Designing a minibinder against the phosphocarrier protein HPr

The residue to look at first is a leucine in a loop of the target, an oily side chain that the binder can reach at the edge of a helical surface. The target is HPr from Alteribacter, a small protein that relays phosphate during bacterial sugar uptake. The binder is an 87-residue helical minibinder. Everything here, structures and outcomes alike, was computed; nothing was measured in the laboratory.

Target sequence, HPr: MVITCSFRKDRHFSVQKILAIIQTTSRFDSDIYIVNKGISYNLKSVLGVMNLFFTAASGQVFSIKAEGLDAEEAVRALTKQIENTKT
Starting binder sequence: SLRLRAKYAGIIAEAFRLLRRSVRRELRKGMSEKEVEAMVLTTIEQIRILMHLEIEDEDEKRFVDDVLAEHKKAILKFIKEEYAAAN

The predicted pose of the binder on its target:
Amino acid sequence: MVITCSFRKDRHFSVQKILAIIQTTSRFDSDIYIVNKGISYNLKSVLGVMNLFFTAASGQVFSIKAEGLDAEEAVRALTKQIENTKT
Amino acid sequence: SLRLRAKYAGIIAEAFRLLRRSVRRELRKGMSEKEVEAMVLTTIEQIRILMHLEIEDEDEKRFVDDVLAEHKKAILKFIKEEYAAAN
């Protein structure tokens, strides 16, 4: 099953927020990617994701793509976490 | 403060734990040692910049830099050891 959703980065993400996002992906078996301008980044890997969020413009729209049996649950959890602006 | 320093050290420790996982993943995919080292060094500098944005006190910034330097030294050794073992 493939589930895709979009979100807007409307503020600077702290290191703690970025790490929490990556930690959340680790709870799911699905392959999880963040897609920017047609390039997919493994959202379970800090190497590419840190650079992506570090260089991203305010207001930039990203897509999250999850593939697996728990893909819907994964996207729901990540969307909720990204929309929580604390930390 | 001691509470803030413990928080910063914890964030850095978690970041480097995830970085080591990413190094192993990229090694399994066949990325060269030189490429992985470059990505890790870039990521460490991005972490430093992001943490400094949230810190006003110069002594706290210096503490963060000291902790980052220790972790950086360790992960560079880890990379060398992982790639040597893969031969």
């Amino acid at each position: 099953m493939v589930i895709t959703c979009s979100f807007r980065k409307d503020r600077h993400f702290s290191v703690q927020k970025i790490l929490a996002i990556i930690q959340t992906t680790s709870r799911f078996d699905s392959d999880i990617y963040i897609v920017n301008k047609g390039i997919s980044y493994n959202l379970k890997s800090v190497l590419g994701v840190m650079n992506l969020f570090f260089t991203a413009a305010s207001g930039q729209v990203f897509s999250i793509k999850a593939e697996g049996l728990d893909a819907e649950e994964a996207v729901r959890a990540l969307t909720k976490q990204i929309e929580n602006t604390k930390t | 403060s001691l509470r803030l320093r413990a928080k910063y050290a914890g964030i850095i420790a978690e970041a480097f734990r995830l970085l080591r996982r990413s190094v192993r993943r990229e090694l399994r995919k066949g990325m060269s040692e030189k490429e992985v080292e470059a990505m890790v060094l870039t990521t460490i500098e991005q972490i430093r910049i992001l943490m400094h944005l949230e810190i006003e006190d110069e002594d706290e910034k210096r503490f963060v830099d000291d902790v980052l330097a220790e972790h950086k030294k360790a992960i560079l050794k880890f990379i060398k050891e992982e790639y040597a073992a893969a031969n």

That leucine is the target's L47. Its neighbors V46, S45 and K44 continue the loop, and two target helices supply the rest of the site: V15, L19, I22 and Q23 on one side, M50, N51 and F54 on the other. In the starting model, the binder laid two helices across this surface. L19, S22 and M39 of the binder met L47; I11, I47, L50 and M51 gathered around V15; Q46 reached N51 and F54. The middle was therefore mostly oily, with polar groups around it. Each candidate below was compared with the template, meaning the best design so far.

1. The first candidate combined K7D + L53V. Binder K7, on helix 1, came only marginally near Q16 of the target, and L53, on helix 2, had no lasting contact. The candidate scored below the template, which stayed unchanged. Neither D7 nor V53 made a steady contact, while the unchanged Q46 lost its hydrogen bonds to N51. That loss may have contributed, but the contacts don't show which swap caused it.

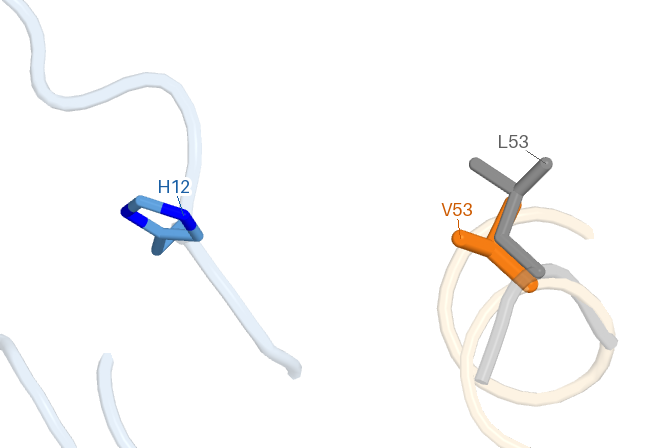
Close-up of L53V, with the old side chain in gray, the new one in orange and target residue H12 in blue. In every panel, a dashed line is a polar contact in that particular model; the description keeps to bonds found in a majority of the models.

2. Next came E26M + L50R. E26 sat at the fringe of helix 1, near S45 and L47, whereas L50 on helix 2 was packed against V15 and F54. The modelled interaction got much weaker, and the template was kept. The model gave no dependable placement, so new contacts can't be described. A likely problem is R50, which would bring a positive charge to an oily patch, though E26M was changed at the same time.

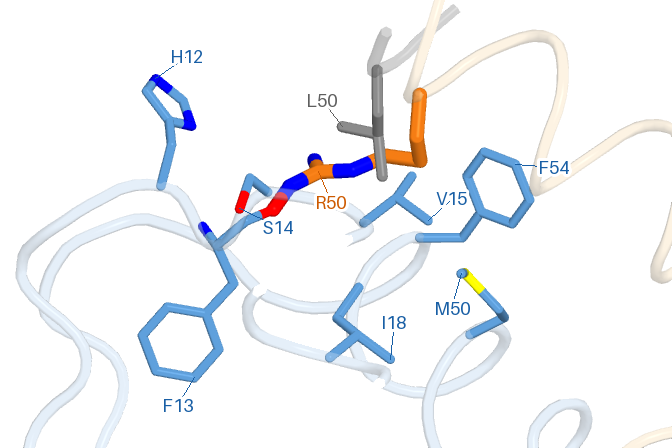
Close-up of L50R with target residues H12, F13, S14, V15, I18, M50 and F54.

3. The third candidate carried S22D + Q46K. S22, on helix 1, hydrogen-bonded to S45 and to the backbone of V46 while resting on L47. Q46, on helix 2, hydrogen-bonded to N51 and its backbone and lay against F54. This candidate ranked higher, and both swaps entered the template. D22 kept the bond to S45 and now bonded to the backbone of both V46 and L47; K46 kept a bond to N51 and added contact with M50. A short, charged side chain probably suited the polar loop at D22, but the two swaps were not separated.

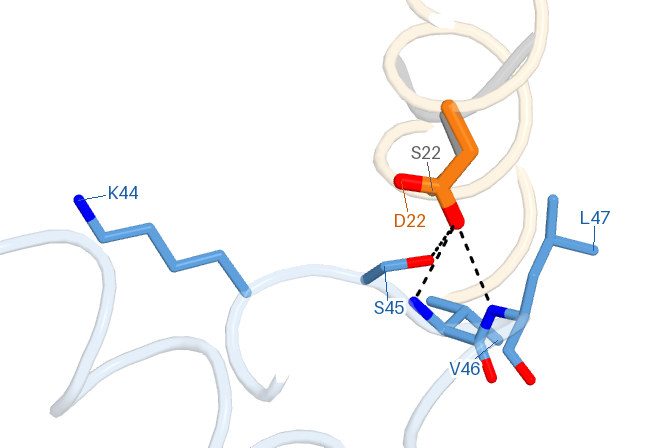
Close-up of S22D with target residues K44, S45, V46 and L47.

4. On that new template, L2M + T43N was tried. L2 lay near the start of helix 1, away from the target; T43, on helix 2, touched L47 and M50. The modelled interface improved again, and M2 and N43 were carried forward. M2 still touched nothing, and N43 met the same two residues as T43 had. Elsewhere, E14 gained a hydrogen bond to Q23 and V40 reached L47, while D22 lost its bond to S45. The direct contacts of the swapped residues don't explain the gain.

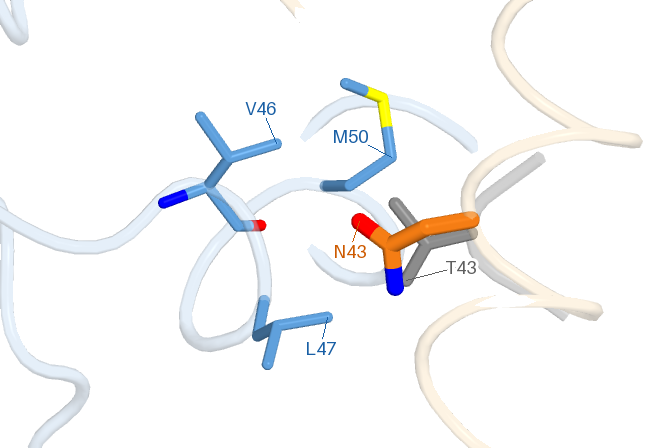
Close-up of T43N with target residues V46, L47 and M50.

5. The following candidate paired N43L + M51S. N43 touched L47 and M50, and M51, also on helix 2, covered V15. It ranked far lower, so N43 and M51 stayed. L43 actually spread further, onto V46 as well as L47 and M50, but S51 hardly met V15. The small, polar serine probably left that oily residue poorly covered; how much L43 mattered remains open.

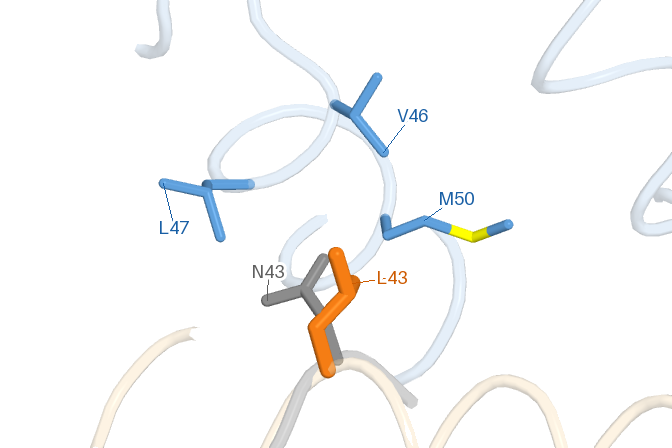
Close-up of N43L with target residues V46, L47 and M50.

6. Then came R21M + L50M. R21, on helix 1, hydrogen-bonded to S26 and to the backbone of K44; L50 packed against V15 and F54. The modelled interface deteriorated sharply, and the template held. M21 made no steady contact, while M50 of the binder touched a wider set of residues, including F13, I18 and the target's own M50. Methionine can't replace arginine's charged hydrogen bonding, a plausible part of the loss, although the swap at L50 may have contributed.

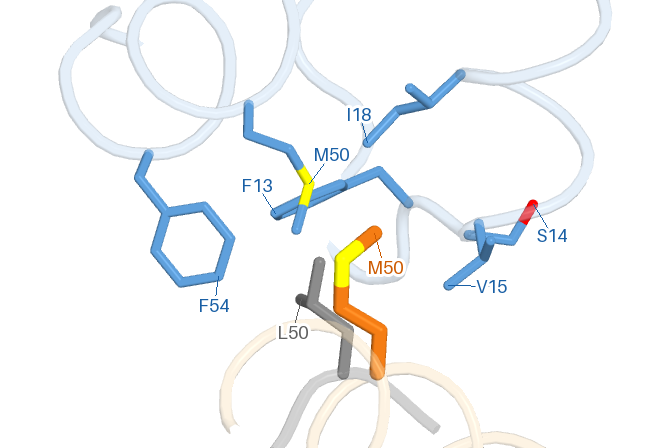
Close-up of L50M with target residues F13, S14, V15, I18, M50 and F54.

7. E14F + D22G changed two polar positions on helix 1. E14 rested on L19 and Q23 and hydrogen-bonded to Q23; D22 lay against S45 and L47 and bonded to the backbone of V46 and L47. The candidate scored far below the template, which was retained. No trustworthy pose emerged. Neither phenylalanine nor glycine has a side chain that could replace these polar bonds, which may be why, but the two losses can't be apportioned.

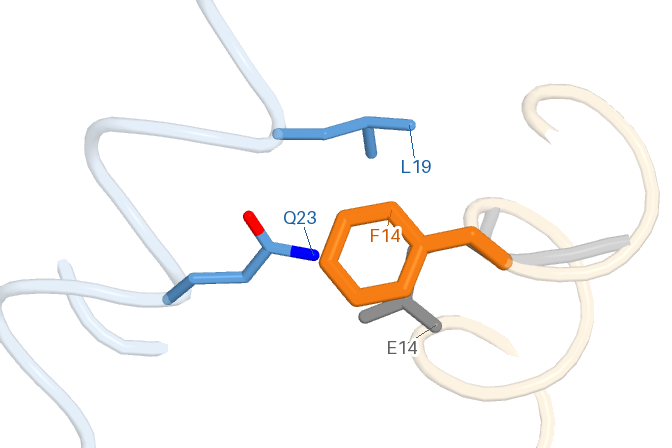
Close-up of E14F laid onto the earlier design's pose, with target residues L19 and Q23.

8. The next pair was L4E + K46N. L4, on helix 1, had no steady target contact, while K46 touched M50, N51 and F54 and hydrogen-bonded to N51. The prediction was essentially level with the template, and the swaps were not adopted. E4 remained clear of the target. N46 kept the bond to N51 and the contact with F54, but not the contacts with M50. Retaining a polar partner for N51 may have helped offset the shorter reach.

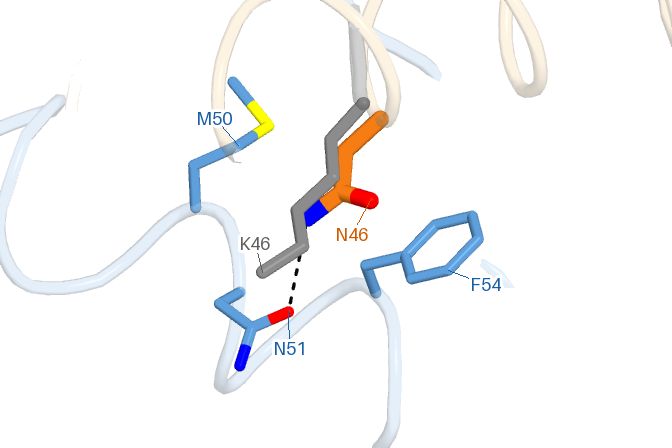
Close-up of K46N with target residues M50, N51 and F54.

9. L19Y + I49M altered one oily residue on each helix. L19 packed against V46 and L47; I49 packed against F54. The candidate ranked lower, and the template stood. Y19 and M49 each touched the same target residues as before, so the contact list doesn't account for the decline. Tyrosine's larger, partly polar ring may simply have fitted this spot less well.

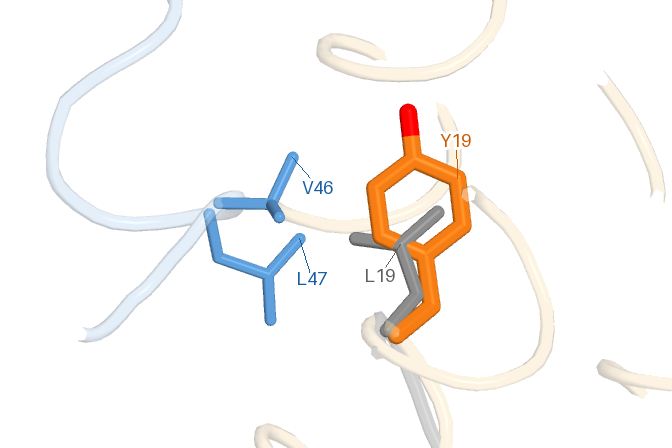
Close-up of L19Y with target residues V46 and L47.

10. With E14R + I47L, the first swap reversed a charge. E14 had its hydrogen bond to Q23 and contact with L19; I47, on helix 2, touched V15 and M50. The modelled interaction became much weaker, and neither swap was kept. R14 held on to L19 but lost Q23, and L47 of the binder kept V15 but lost M50. Losing the acid's bond to Q23 is a reasonable suspect, alongside the poorer coverage from the binder's L47.

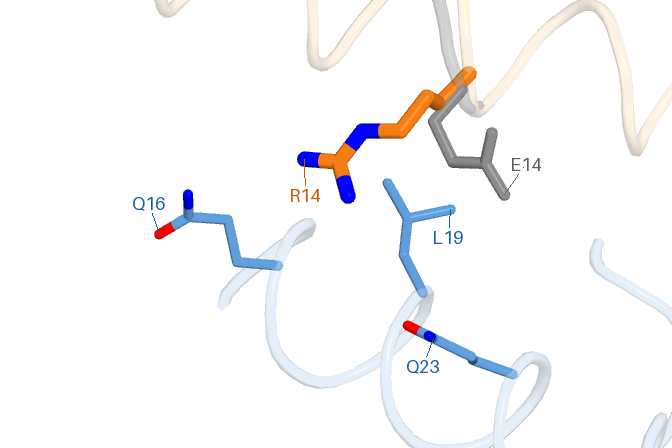
Close-up of E14R with target residues Q16, L19 and Q23.

11. R25T + M51F followed. R25, on helix 1, hovered near N42, K44 and S45, while M51 covered V15. This candidate came out below the template, so both original residues stayed. T25 had no steady contact; F51 still covered V15. Keeping an oily contact at 51 was evidently not enough to rescue the pair, and the contacts don't single out a cause.

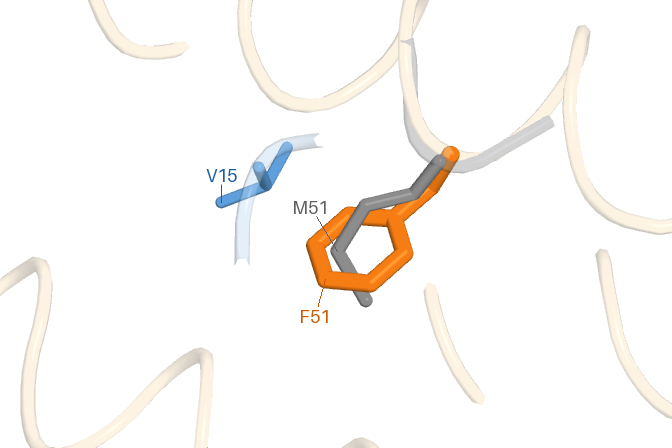
Close-up of M51F with target residue V15.

12. K7Q + V23K came next, both on helix 1. K7 was only loosely near Q16, and V23 only loosely near L47. The candidate ranked far lower and was set aside. The model offered no reliable pose. K23 would place a charge near an oily leucine, which might have hurt, but such slight original contacts don't really explain so large a drop.

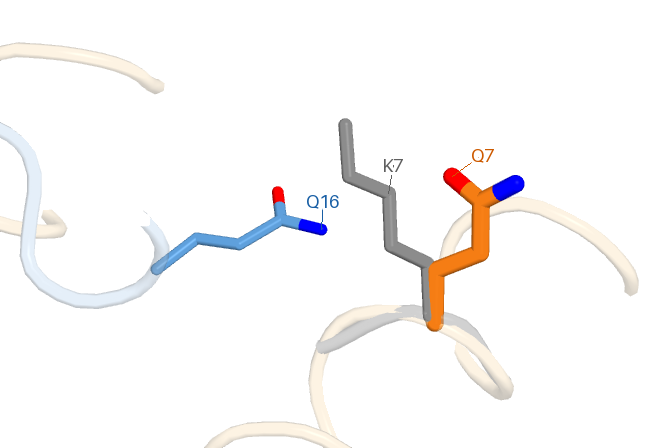
Close-up of K7Q laid onto the earlier design's pose, with target residue Q16.

13. L18M + D22E made two conservative-looking changes. L18, on helix 1, packed against I22 and V46; D22 rested on S45 and L47 and bonded to the backbone of V46 and L47. The modelled interface deteriorated badly, and the template was unchanged. No firm placement was available. Glutamate keeps the charge but is longer than aspartate, so length may matter at 22; L18M could equally have contributed.

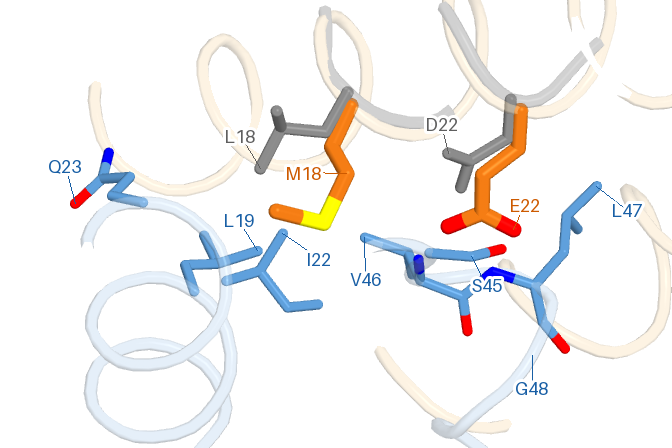
Close-up of L18M and D22E laid onto the earlier design's pose, with target residues L19, I22, Q23, S45, V46, L47 and G48.

14. The pair L19Q + I49T returned to two positions seen before. L19 touched V46 and L47, and I49 touched F54. The result was a weaker modelled interaction, and the template remained. Q19 kept V46 but lost L47, while T49 kept F54. E14 also lost its contact with Q23. A polar glutamine probably served the oily L47 less well than leucine did.

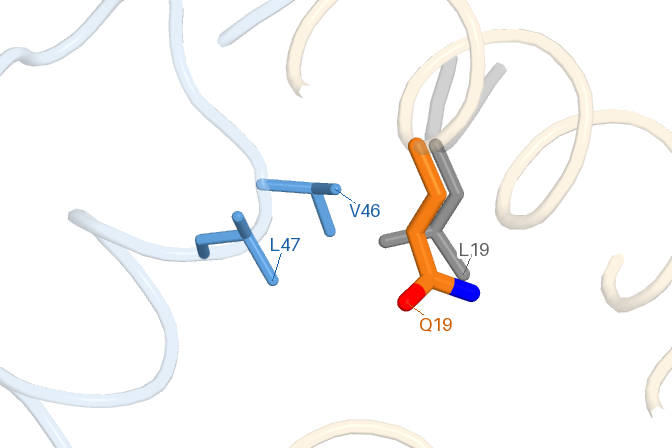
Close-up of L19Q with target residues V46 and L47.

15. L19I + D22Q tested neighboring parts of the same loop contact. L19 covered V46 and L47; D22 touched S45 and L47 and bonded to the backbone of V46 and L47. The candidate fell far below the template, which was kept. Its placement was too uncertain to read contacts from. Glutamine is polar but lacks aspartate's charge and is longer, a possible reason for the drop, with L19I still a confounder.

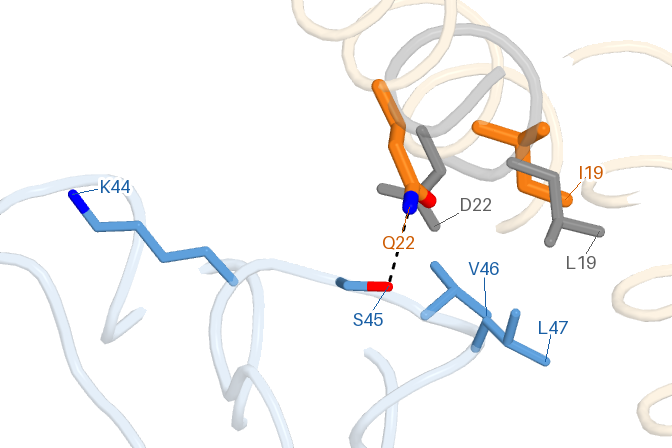
Close-up of D22Q and L19I with target residues K44, S45, V46 and L47.

16. E33Q + K72R lay away from the interface, on helices 2 and 3. Neither E33 nor K72 had a steady target contact. The prediction hardly moved, and the template was left alone. Q33 and R72 also stayed clear of the target, which fits the flat result.

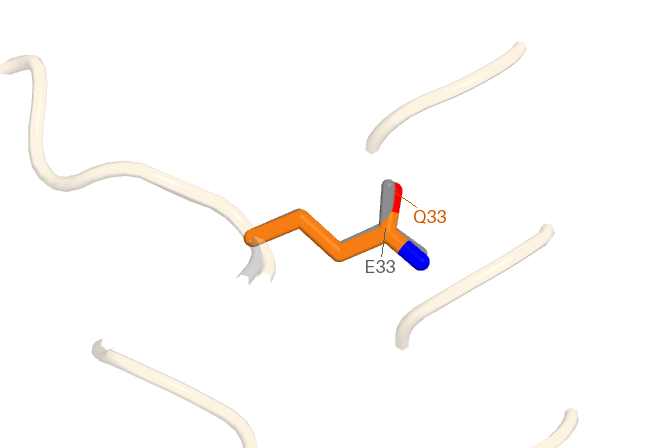
Close-up of E33Q, where no target residue is close enough to be drawn.

17. Last came K46M + I49Q. K46 touched M50, N51 and F54 and hydrogen-bonded to N51; I49 packed against F54. The candidate was practically tied with the template and did not replace it. M46 met the same three residues without the hydrogen bond, and Q49 still touched F54. Contact from methionine's oily chain may have made up for the missing bond.

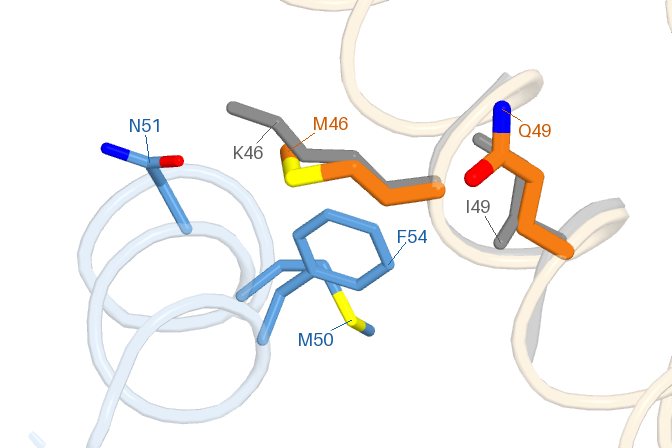
Close-up of K46M and I49Q with target residues M50, N51 and F54.

The overall best was the template set by the fourth candidate, carrying L2M + S22D + T43N + Q46K. It ranked far above the starting design.

Final binder sequence: SMRLRAKYAGIIAEAFRLLRRDVRRELRKGMSEKEVEAMVLTNIEKIRILMHLEIEDEDEKRFVDDVLAEHKKAILKFIKEEYAAAN

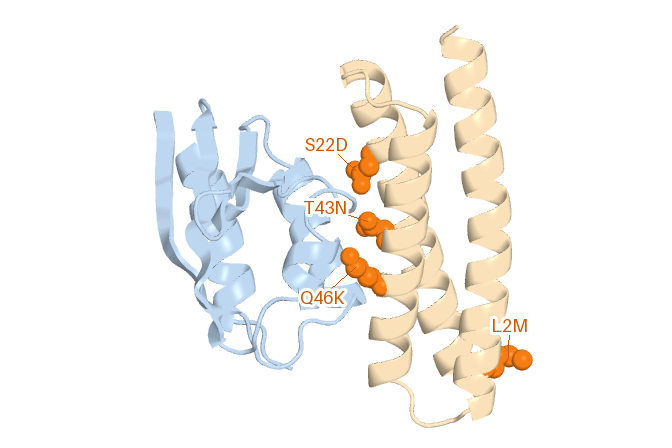
The whole final complex, with the target in pale blue, the binder in pale orange and the side chains that differ from the start as orange spheres.

What does this target want from a binder? The predictions favor an oily center with well-placed polar groups around it. On helix 1, L18 and L19 cover I22, V46 and L47; every replacement tried at 19 ranked lower, whether larger, polar or branched, though always with a partner swap. On helix 2, I47, L50 and M51 cover V15, with I47 also meeting M50 and L50 also meeting F54. Keep these oily, and avoid a charge at 50. Oiliness alone is not a guarantee, since L50M and M51F also appeared in losing pairs.

Around that center, the predictions favor a short acid at 22, facing the loop from S45 to L47. Glycine, glutamate and glutamine all appeared there in much weaker candidates, but never alone. An acid at 14 suits Q23, and R21 suits S26 and the backbone of K44, with the same caution about paired swaps. N43 belongs to the best design, though its benefit was never isolated from L2M.

Position 46 looks more forgiving: lysine, asparagine and methionine gave similar predictions, so contact near N51 and F54 seems to matter more than one particular chemistry. Position 49 may also tolerate change, since glutamine there came within a tied pair. For a next design, the predictions favor protecting the oily center and the acid at 22 first, and testing single swaps wherever two changes still share the blame.